# Nanobody variants against a SnoaL-like protein from Oryzihumus

Target, the SnoaL-like protein: MSDAVDPNTACLLRDWHAAVNARDLSTVLRLCTSDVAVTGPRGTGSGQDLMRDWLERSGIRLRLVSLKAFDDGVLAEQVASWPAGTGAQEPMPCVTVFRVRDGKVSAVERYESLEAATAART

Starting nanobody, numbered sequentially along the chain: QVQLVESGGGLVQAGGSLKVSCAASGRTFSLRTMAWFRQAPGKEREFVSGISWDQIIEYADSVKGRFTISRDNTKNTVSLQMDSLKPEDTAVYYCAAGPWGPFPSSEPEDYDYWGQGTQVTVSS

Here is the predicted structure of the unmutated complex.
Amino acid sequence: MSDAVDPNTACLLRDWHAAVNARDLSTVLRLCTSDVAVTGPRGTGSGQDLMRDWLERSGIRLRLVSLKAFDDGVLAEQVASWPAGTGAQEPMPCVTVFRVRDGKVSAVERYESLEAATAART
Amino acid sequence: QVQLVESGGGLVQAGGSLKVSCAASGRTFSLRTMAWFRQAPGKEREFVSGISWDQIIEYADSVKGRFTISRDNTKNTVSLQMDSLKPEDTAVYYCAAGPWGPFPSSEPEDYDYWGQGTQVTVSS
Repeated sequence: MSDAVDPNTACLLRDWHAAVNARDLSTVLRLCTSDVAVTGPRGTGSGQDLMRDWLERSGIRLRLVSLKAFDDGVLAEQVASWPAGTGAQEPMPCVTVFRVRDGKVSAVERYESLEAATAART
Repeated sequence: QVQLVESGGGLVQAGGSLKVSCAASGRTFSLRTMAWFRQAPGKEREFVSGISWDQIIEYADSVKGRFTISRDNTKNTVSLQMDSLKPEDTAVYYCAAGPWGPFPSSEPEDYDYWGQGTQVTVSS
């Protein structure tokens, strides 16, 4: 696995994270394909409506720590936080694999760790 | 596997408050969607509230504004603060865990793991 990430893709993903953290819905949607998929260990939803709803309702912030080439996509190591949330939720590390198509984010796959993302490749 | 253990149930007067909590044992909870369901005698199990790992929350209409769900993703614990309790809230409350999704499901069949329940009784 190469660690190098295409500069245009790295710029896209930095912009995506900045838009999420700014709660800038229009920019997040512009940076995604119309059929963008959001995937976890057991299932996938897709579409701009789902991305909009996720951004509007989650309140998550994703501090980008690193980007690495991963499979056919890019692995981002992140620290998730919920600054406006209820309860005492501490920031926590997580991992997202991004897929890119036509210069836009086409999939977002969340994992709790690099180890979990690697195990999911099987 | 994962075990879910509820606590905090009891007897409370109408208009009162109670907090139920659910703790997970095991290591594989970090992305799971968590929910509370309840079942009164002679009734179907019904959705009360759910919360995704992303902190997206759903409430059943009957509890919205009165109940508050929260979770600690570091510890995989979920809590339900129940205010303005009514006799019709009397039920066994079950903690449930399912696979990750951006939004909690109101359907019991979408949840893989269930606690044994904690009794909440609201008297007049």

All structures and effects on binding described here came from computational prediction rather than measurement.

## 1. Ile56Glu/Glu58Gln

With Ile56Glu/Glu58Gln, affinity was predicted to fall sharply relative to the starting design, our first reference. In the binder's CDR2, Ile56 had rested against Trp54, Arg57 and Ser58 of a target helix, while Glu58 formed a salt bridge with that same arginine. The variant could not be placed reliably on the target. Putting a charge on a hydrophobic contact and neutralizing the salt bridge could each have contributed.

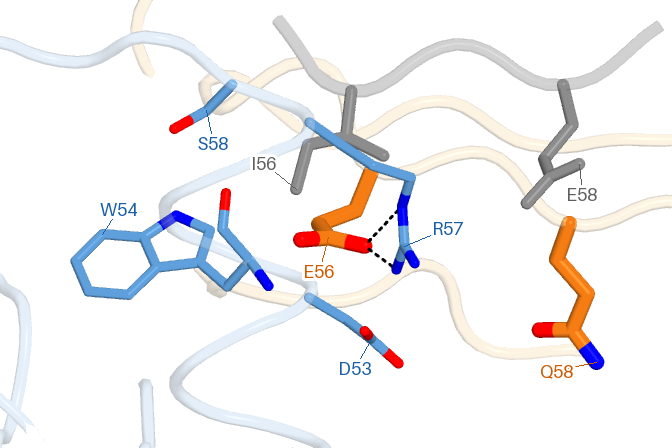
Ile56Glu/Glu58Gln near target Trp54, Arg57 and Ser58, with old side chains in gray, new ones in orange and target residues in blue. The close-ups each come from a single predicted structure, whose polar contacts are dashed; some don't hold up in repeat predictions, and the text doesn't count them.

## 2. Ser30Pro/Phe103Gly

In the presence of Ser30Pro/Phe103Gly, modelled binding appeared greatly diminished, and no dependable pose emerged. Ser30 in CDR1 had only grazed target Glu112, but Phe103 in CDR3 had covered Leu50, Asp53 and Arg57 on the target helix. Glycine left nothing to fill that space, a likely cost, although proline may also have strained CDR1.

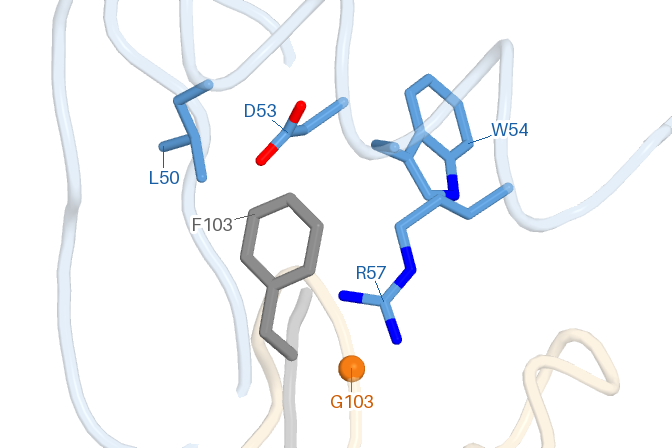
Phe103Gly beside target Leu50, Asp53, Trp54 and Arg57.

## 3. Leu31Asp/Phe103Leu

Introducing Leu31Asp/Phe103Leu gave much looser predicted binding, with no trustworthy model of the complex. Leu31 in CDR1 had lain against target Tyr111 and Glu112, so aspartate would have brought one negative charge toward another. Leucine at binder position 103 stayed hydrophobic but lacked the ring's broad face. The two effects could not be separated.

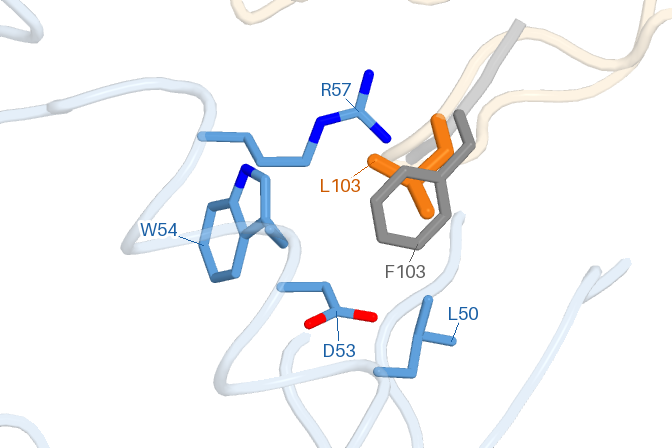
Phe103Leu beside target Leu50, Asp53, Trp54 and Arg57.

## 4. Ile56Asn/Trp100Asn

The Ile56Asn/Trp100Asn variant showed far poorer computed binding, and its position on the target was uncertain. Binder Ile56 had leaned on the target helix, and Trp100 in CDR3 on target strand residues Val38 and Thr39. Asparagine is small and polar, so the pair probably gave up buried nonpolar surface at two separate patches.

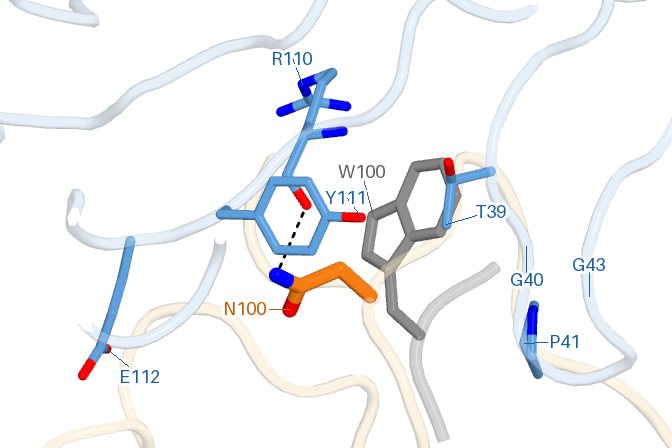
Trp100Asn with target Thr39, Gly40, Pro41 and Arg110.

## 5. Asp54Glu/Ile56Gly

With Asp54Glu/Ile56Gly, affinity was expected to drop steeply, and the complex had no convincing arrangement. Binder Asp54 had made a hydrogen bond to target Trp54, a backbone hydrogen bond with Ser58 and a salt bridge with Arg110. Glutamate kept the charge, but its extra carbon may have misaligned this network. Meanwhile, glycine removed the neighboring isoleucine's contact with the helix.

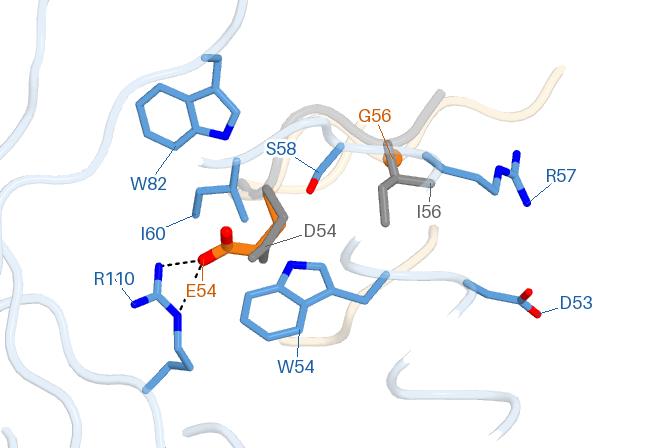
Asp54Glu/Ile56Gly among target Trp54, Arg57, Ser58 and Arg110.

## 6. Pro99Gly/Gly101Trp

In the presence of Pro99Gly/Gly101Trp, predicted binding appeared enhanced, and this variant became the reference. Gly101 in CDR3 had made no steady contact, whereas tryptophan lay against target Val38, Gly40, Gly45 and Leu50. Glycines leave a strand's backbone exposed, which suits a large, flat ring.

Binder position 99 merely went from brushing target Arg42 to brushing Pro41. The new tryptophan surface was the more obvious explanation, but glycine's flexibility may have helped the loop present it.

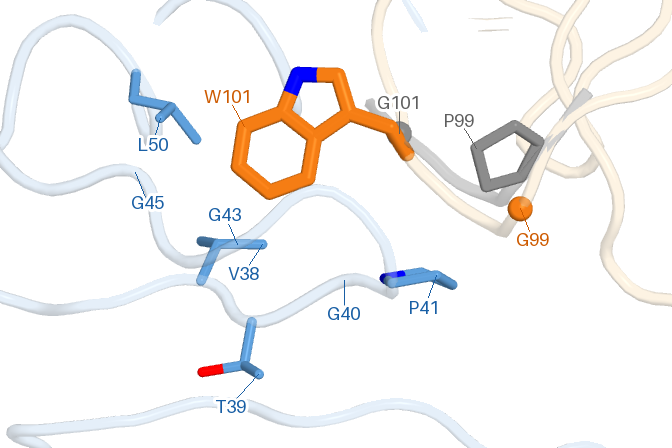
Pro99Gly/Gly101Trp with target Val38, Gly40, Pro41, Gly45 and Leu50.

## 7. Phe103Tyr/Asp112Asn

Introducing Phe103Tyr/Asp112Asn into the new reference loosened modelled binding considerably. Tyr103 kept the phenylalanine's packing on target Leu50 and Asp53, and hydrogen-bonded to the backbone of Leu50 and Trp54, but no longer packed on Trp54. Also in CDR3, Asn112 gave up the aspartate's salt bridge with target Arg42.

Binder Trp100 lost its contacts with target Val38, Thr39 and Gly40 as well. This suggested that the loop had shifted, at a cost the new hydrogen bonds did not repay.

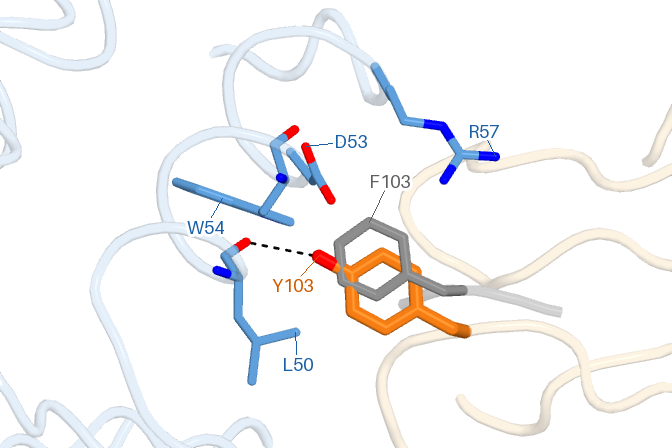
Phe103Tyr beside target Leu50, Asp53, Trp54 and Arg57.

## 8. Gln55Asp/Ile56Trp

The Gln55Asp/Ile56Trp variant showed much poorer predicted binding and no reliable pose. Gln55 in CDR2 had rested on target Trp82, where a shorter, charged side chain was probably less suitable. Tryptophan kept binder position 56 hydrophobic, but may have been too bulky for the isoleucine's place against the target helix.

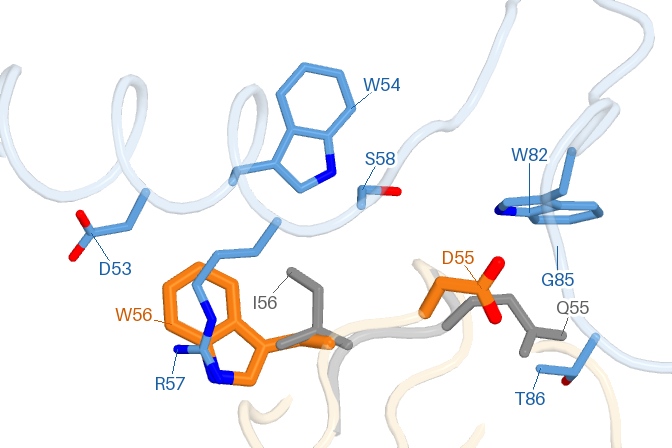
Gln55Asp/Ile56Trp, laid onto the reference pose, near target Trp54, Arg57, Ser58 and Trp82.

## 9. Asp110Glu/Asp112Tyr

With Asp110Glu/Asp112Tyr, affinity was predicted to decrease greatly, and the binder's placement became uncertain. Both CDR3 aspartates had formed salt bridges with Arg42 in a target loop. One swap lengthened an acid and the other replaced an acid with a ring, plausibly disrupting the pairing from both sides.

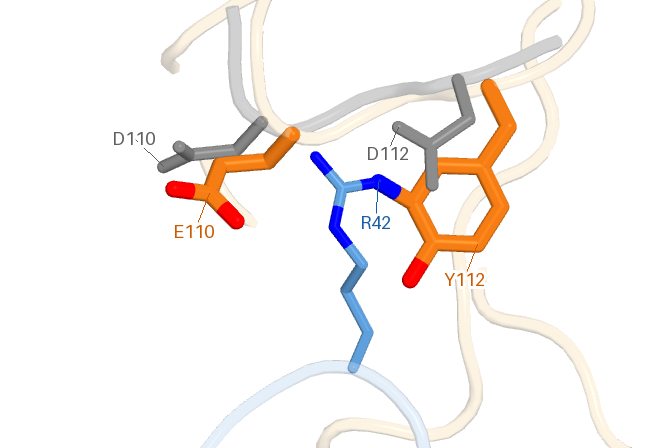
Asp110Glu/Asp112Tyr around target Arg42.

## 10. Phe29Leu/Thr33Glu

In the presence of Phe29Leu/Thr33Glu, computed binding appeared enhanced, so both swaps were carried into the next reference. Thr33 in CDR1 had made no steady contact, but glutamate reached target Arg42 and formed a salt bridge. Binder Asp112 lost its own bridge to that arginine, so this was an exchange of partners, perhaps for one with better geometry.

Neither residue at binder position 29 touched the target steadily, though an indirect effect on CDR1 shape remained possible.

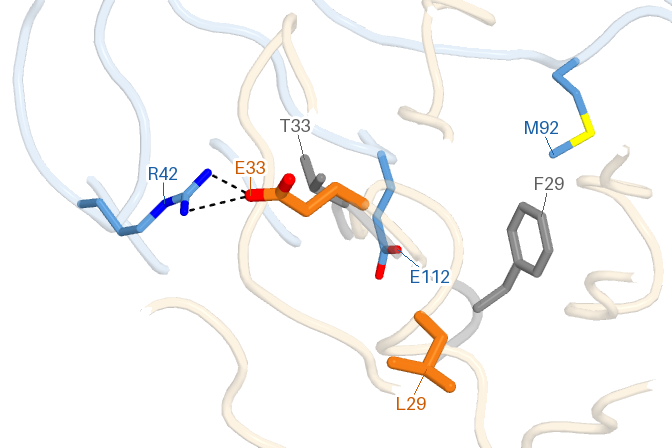
Phe29Leu/Thr33Glu with target Arg42, Met92 and Glu112.

## 11. Leu31Tyr/Asp54Met

Introducing Leu31Tyr/Asp54Met led to far looser predicted binding, without a credible pose. Binder Leu31 had fitted against target Arg110, Tyr111 and Glu112, where tyrosine may have been crowded. Methionine could reproduce neither binder Asp54's salt bridge with target Arg110 nor its side-chain hydrogen bond to Trp54, another likely cost.

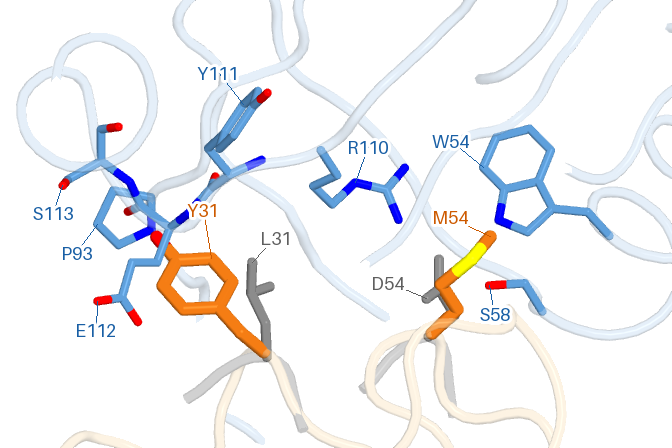
Leu31Tyr/Asp54Met, laid onto the reference pose, near target Trp54, Ser58, Arg110, Tyr111 and Glu112.

## 12. Trp100Tyr/Phe103His

The Trp100Tyr/Phe103His variant showed much poorer modelled binding. Binder Trp100 had spanned target Val38, Thr39, Gly40 and Arg110, whereas tyrosine kept only Arg110 and added Pro41. Phe103 had covered four target helix residues, but histidine retained just Asp53 and made a backbone hydrogen bond with Arg42. Aromatic character alone seemed insufficient, since these smaller or more polar rings covered less of the target.

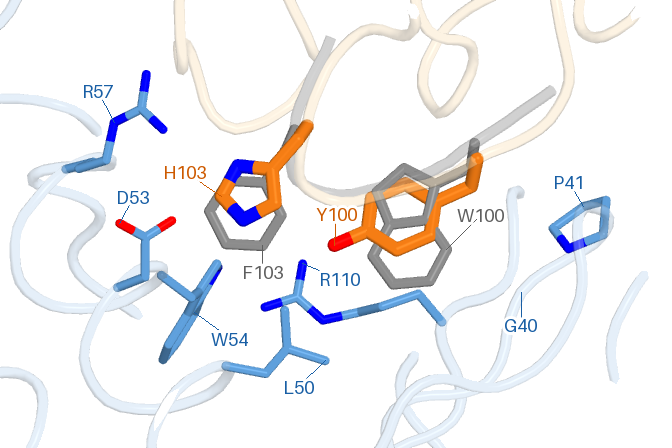
Trp100Tyr/Phe103His with target Gly40, Pro41, Leu50, Asp53 and Arg110.

## 13. Glu58Tyr/Gly99Phe

With Glu58Tyr/Gly99Phe, affinity was expected to fall a long way. Binder Tyr58 packed on target Arg57 in place of the salt bridge, and Phe99 turned a glancing contact with target Pro41 into packing. Binder Arg32 also gained a salt bridge with target Glu112.

However, binder Trp53 left target Ile60, Trp101 left Val38, and Asp54 lost its backbone hydrogen bond with Ser58. The added bulk may have nudged the nanobody off its established contacts.

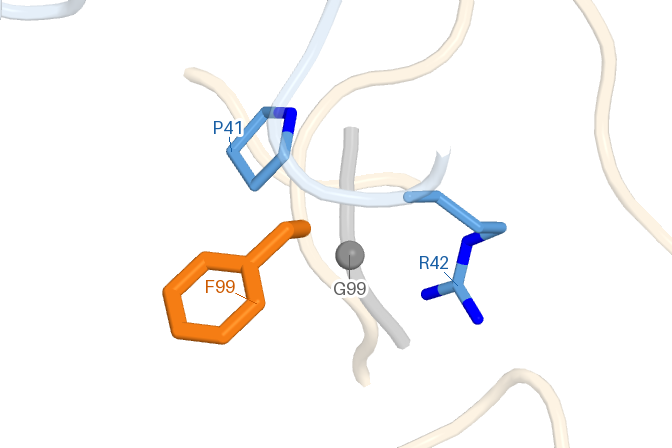
Gly99Phe beside target Pro41 and Arg42.

## 14. Trp100Glu/Phe103Arg

In the presence of Trp100Glu/Phe103Arg, predicted binding appeared severely diminished. Binder Glu100 abandoned the tryptophan's contacts and only skimmed target Arg42. Arg103 replaced the packing on the helix with a positive charge near target Arg57, which was probably repulsive. The damage spread, as binder Glu33 lost its salt bridge with target Arg42, Trp53 left Ile60 and Trp101 left Gly45.

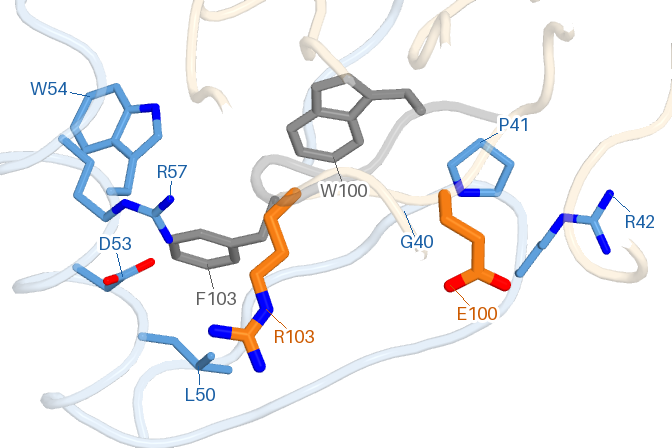
Trp100Glu/Phe103Arg with target Pro41, Arg42, Leu50 and Arg57.

## 15. Pro102Leu/Asp110Ile

Introducing Pro102Leu/Asp110Ile gave much looser computed binding, and the reference stayed unchanged. In CDR3, Pro102 had only brushed target Val38 and Trp54, while leucine packed on both and on Leu50. Ile110 traded the aspartate's salt bridge with target Arg42 for a backbone hydrogen bond.

Binder Asp112 regained its bridge to that arginine, but Glu33 lost its own, Trp53 left target Ile60 and Trp101 left Thr39. Losing the acid, the proline's rigidity or both may have outweighed the new packing.

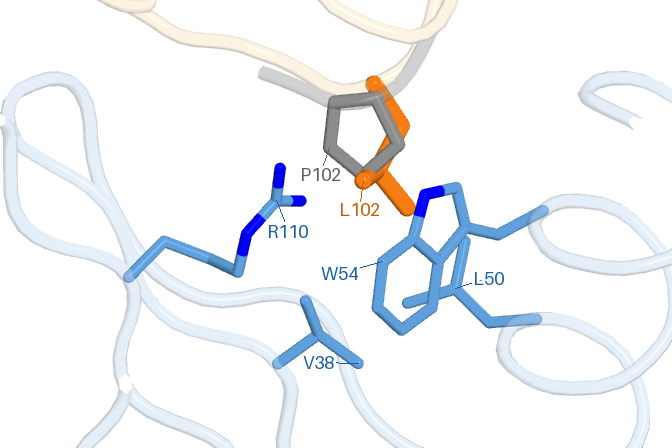
Pro102Leu with target Val38, Leu50, Trp54 and Arg110.

## The best design and what this target wants

The best design was variant 10, carrying Phe29Leu/Thr33Glu/Pro99Gly/Gly101Trp. It was predicted to bind better than the start, with moderate confidence in the modelled interface.

Final sequence: QVQLVESGGGLVQAGGSLKVSCAASGRTLSLREMAWFRQAPGKEREFVSGISWDQIIEYADSVKGRFTISRDNTKNTVSLQMDSLKPEDTAVYYCAAGGWWPFPSSEPEDYDYWGQGTQVTVSS

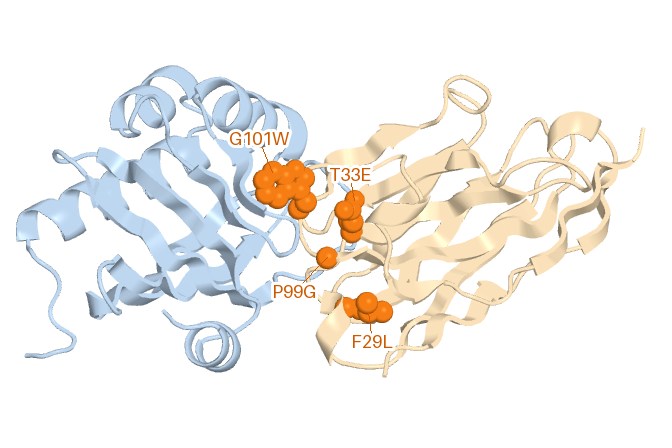
The final complex, with the target in pale blue, the binder in pale orange and side chains that differ from the start as orange spheres.

Because swaps always came in pairs, the preferences at individual positions were inferred. In CDR3, the predictions favored tryptophans at 100 and 101 over the target's Val38–Gly40 strand, and phenylalanine at 103 against the Leu50–Arg57 stretch of helix. They also favored glycine at 99 and proline at 102 alongside those rings.

In CDR2, they favored a short acid at 54 between target Trp54 and Arg110, glutamine at 55 on Trp82, a medium-sized hydrophobic residue at 56 on the helix, and an acid at 58 facing Arg57. Binder Trp53, never swapped, sat against target Ile60, Ala80, Trp82, Cys94 and Arg110. Elsewhere, the favored arrangement put binder Leu31 against target Tyr111, with Glu33 and Asp110 sharing target Arg42.

The predictions disfavored shrinking the aromatic contacts or making them polar, removing or lengthening the key acids, and bringing like charges together. They also argued against adding bulk or hydrogen bonds at the expense of existing packing.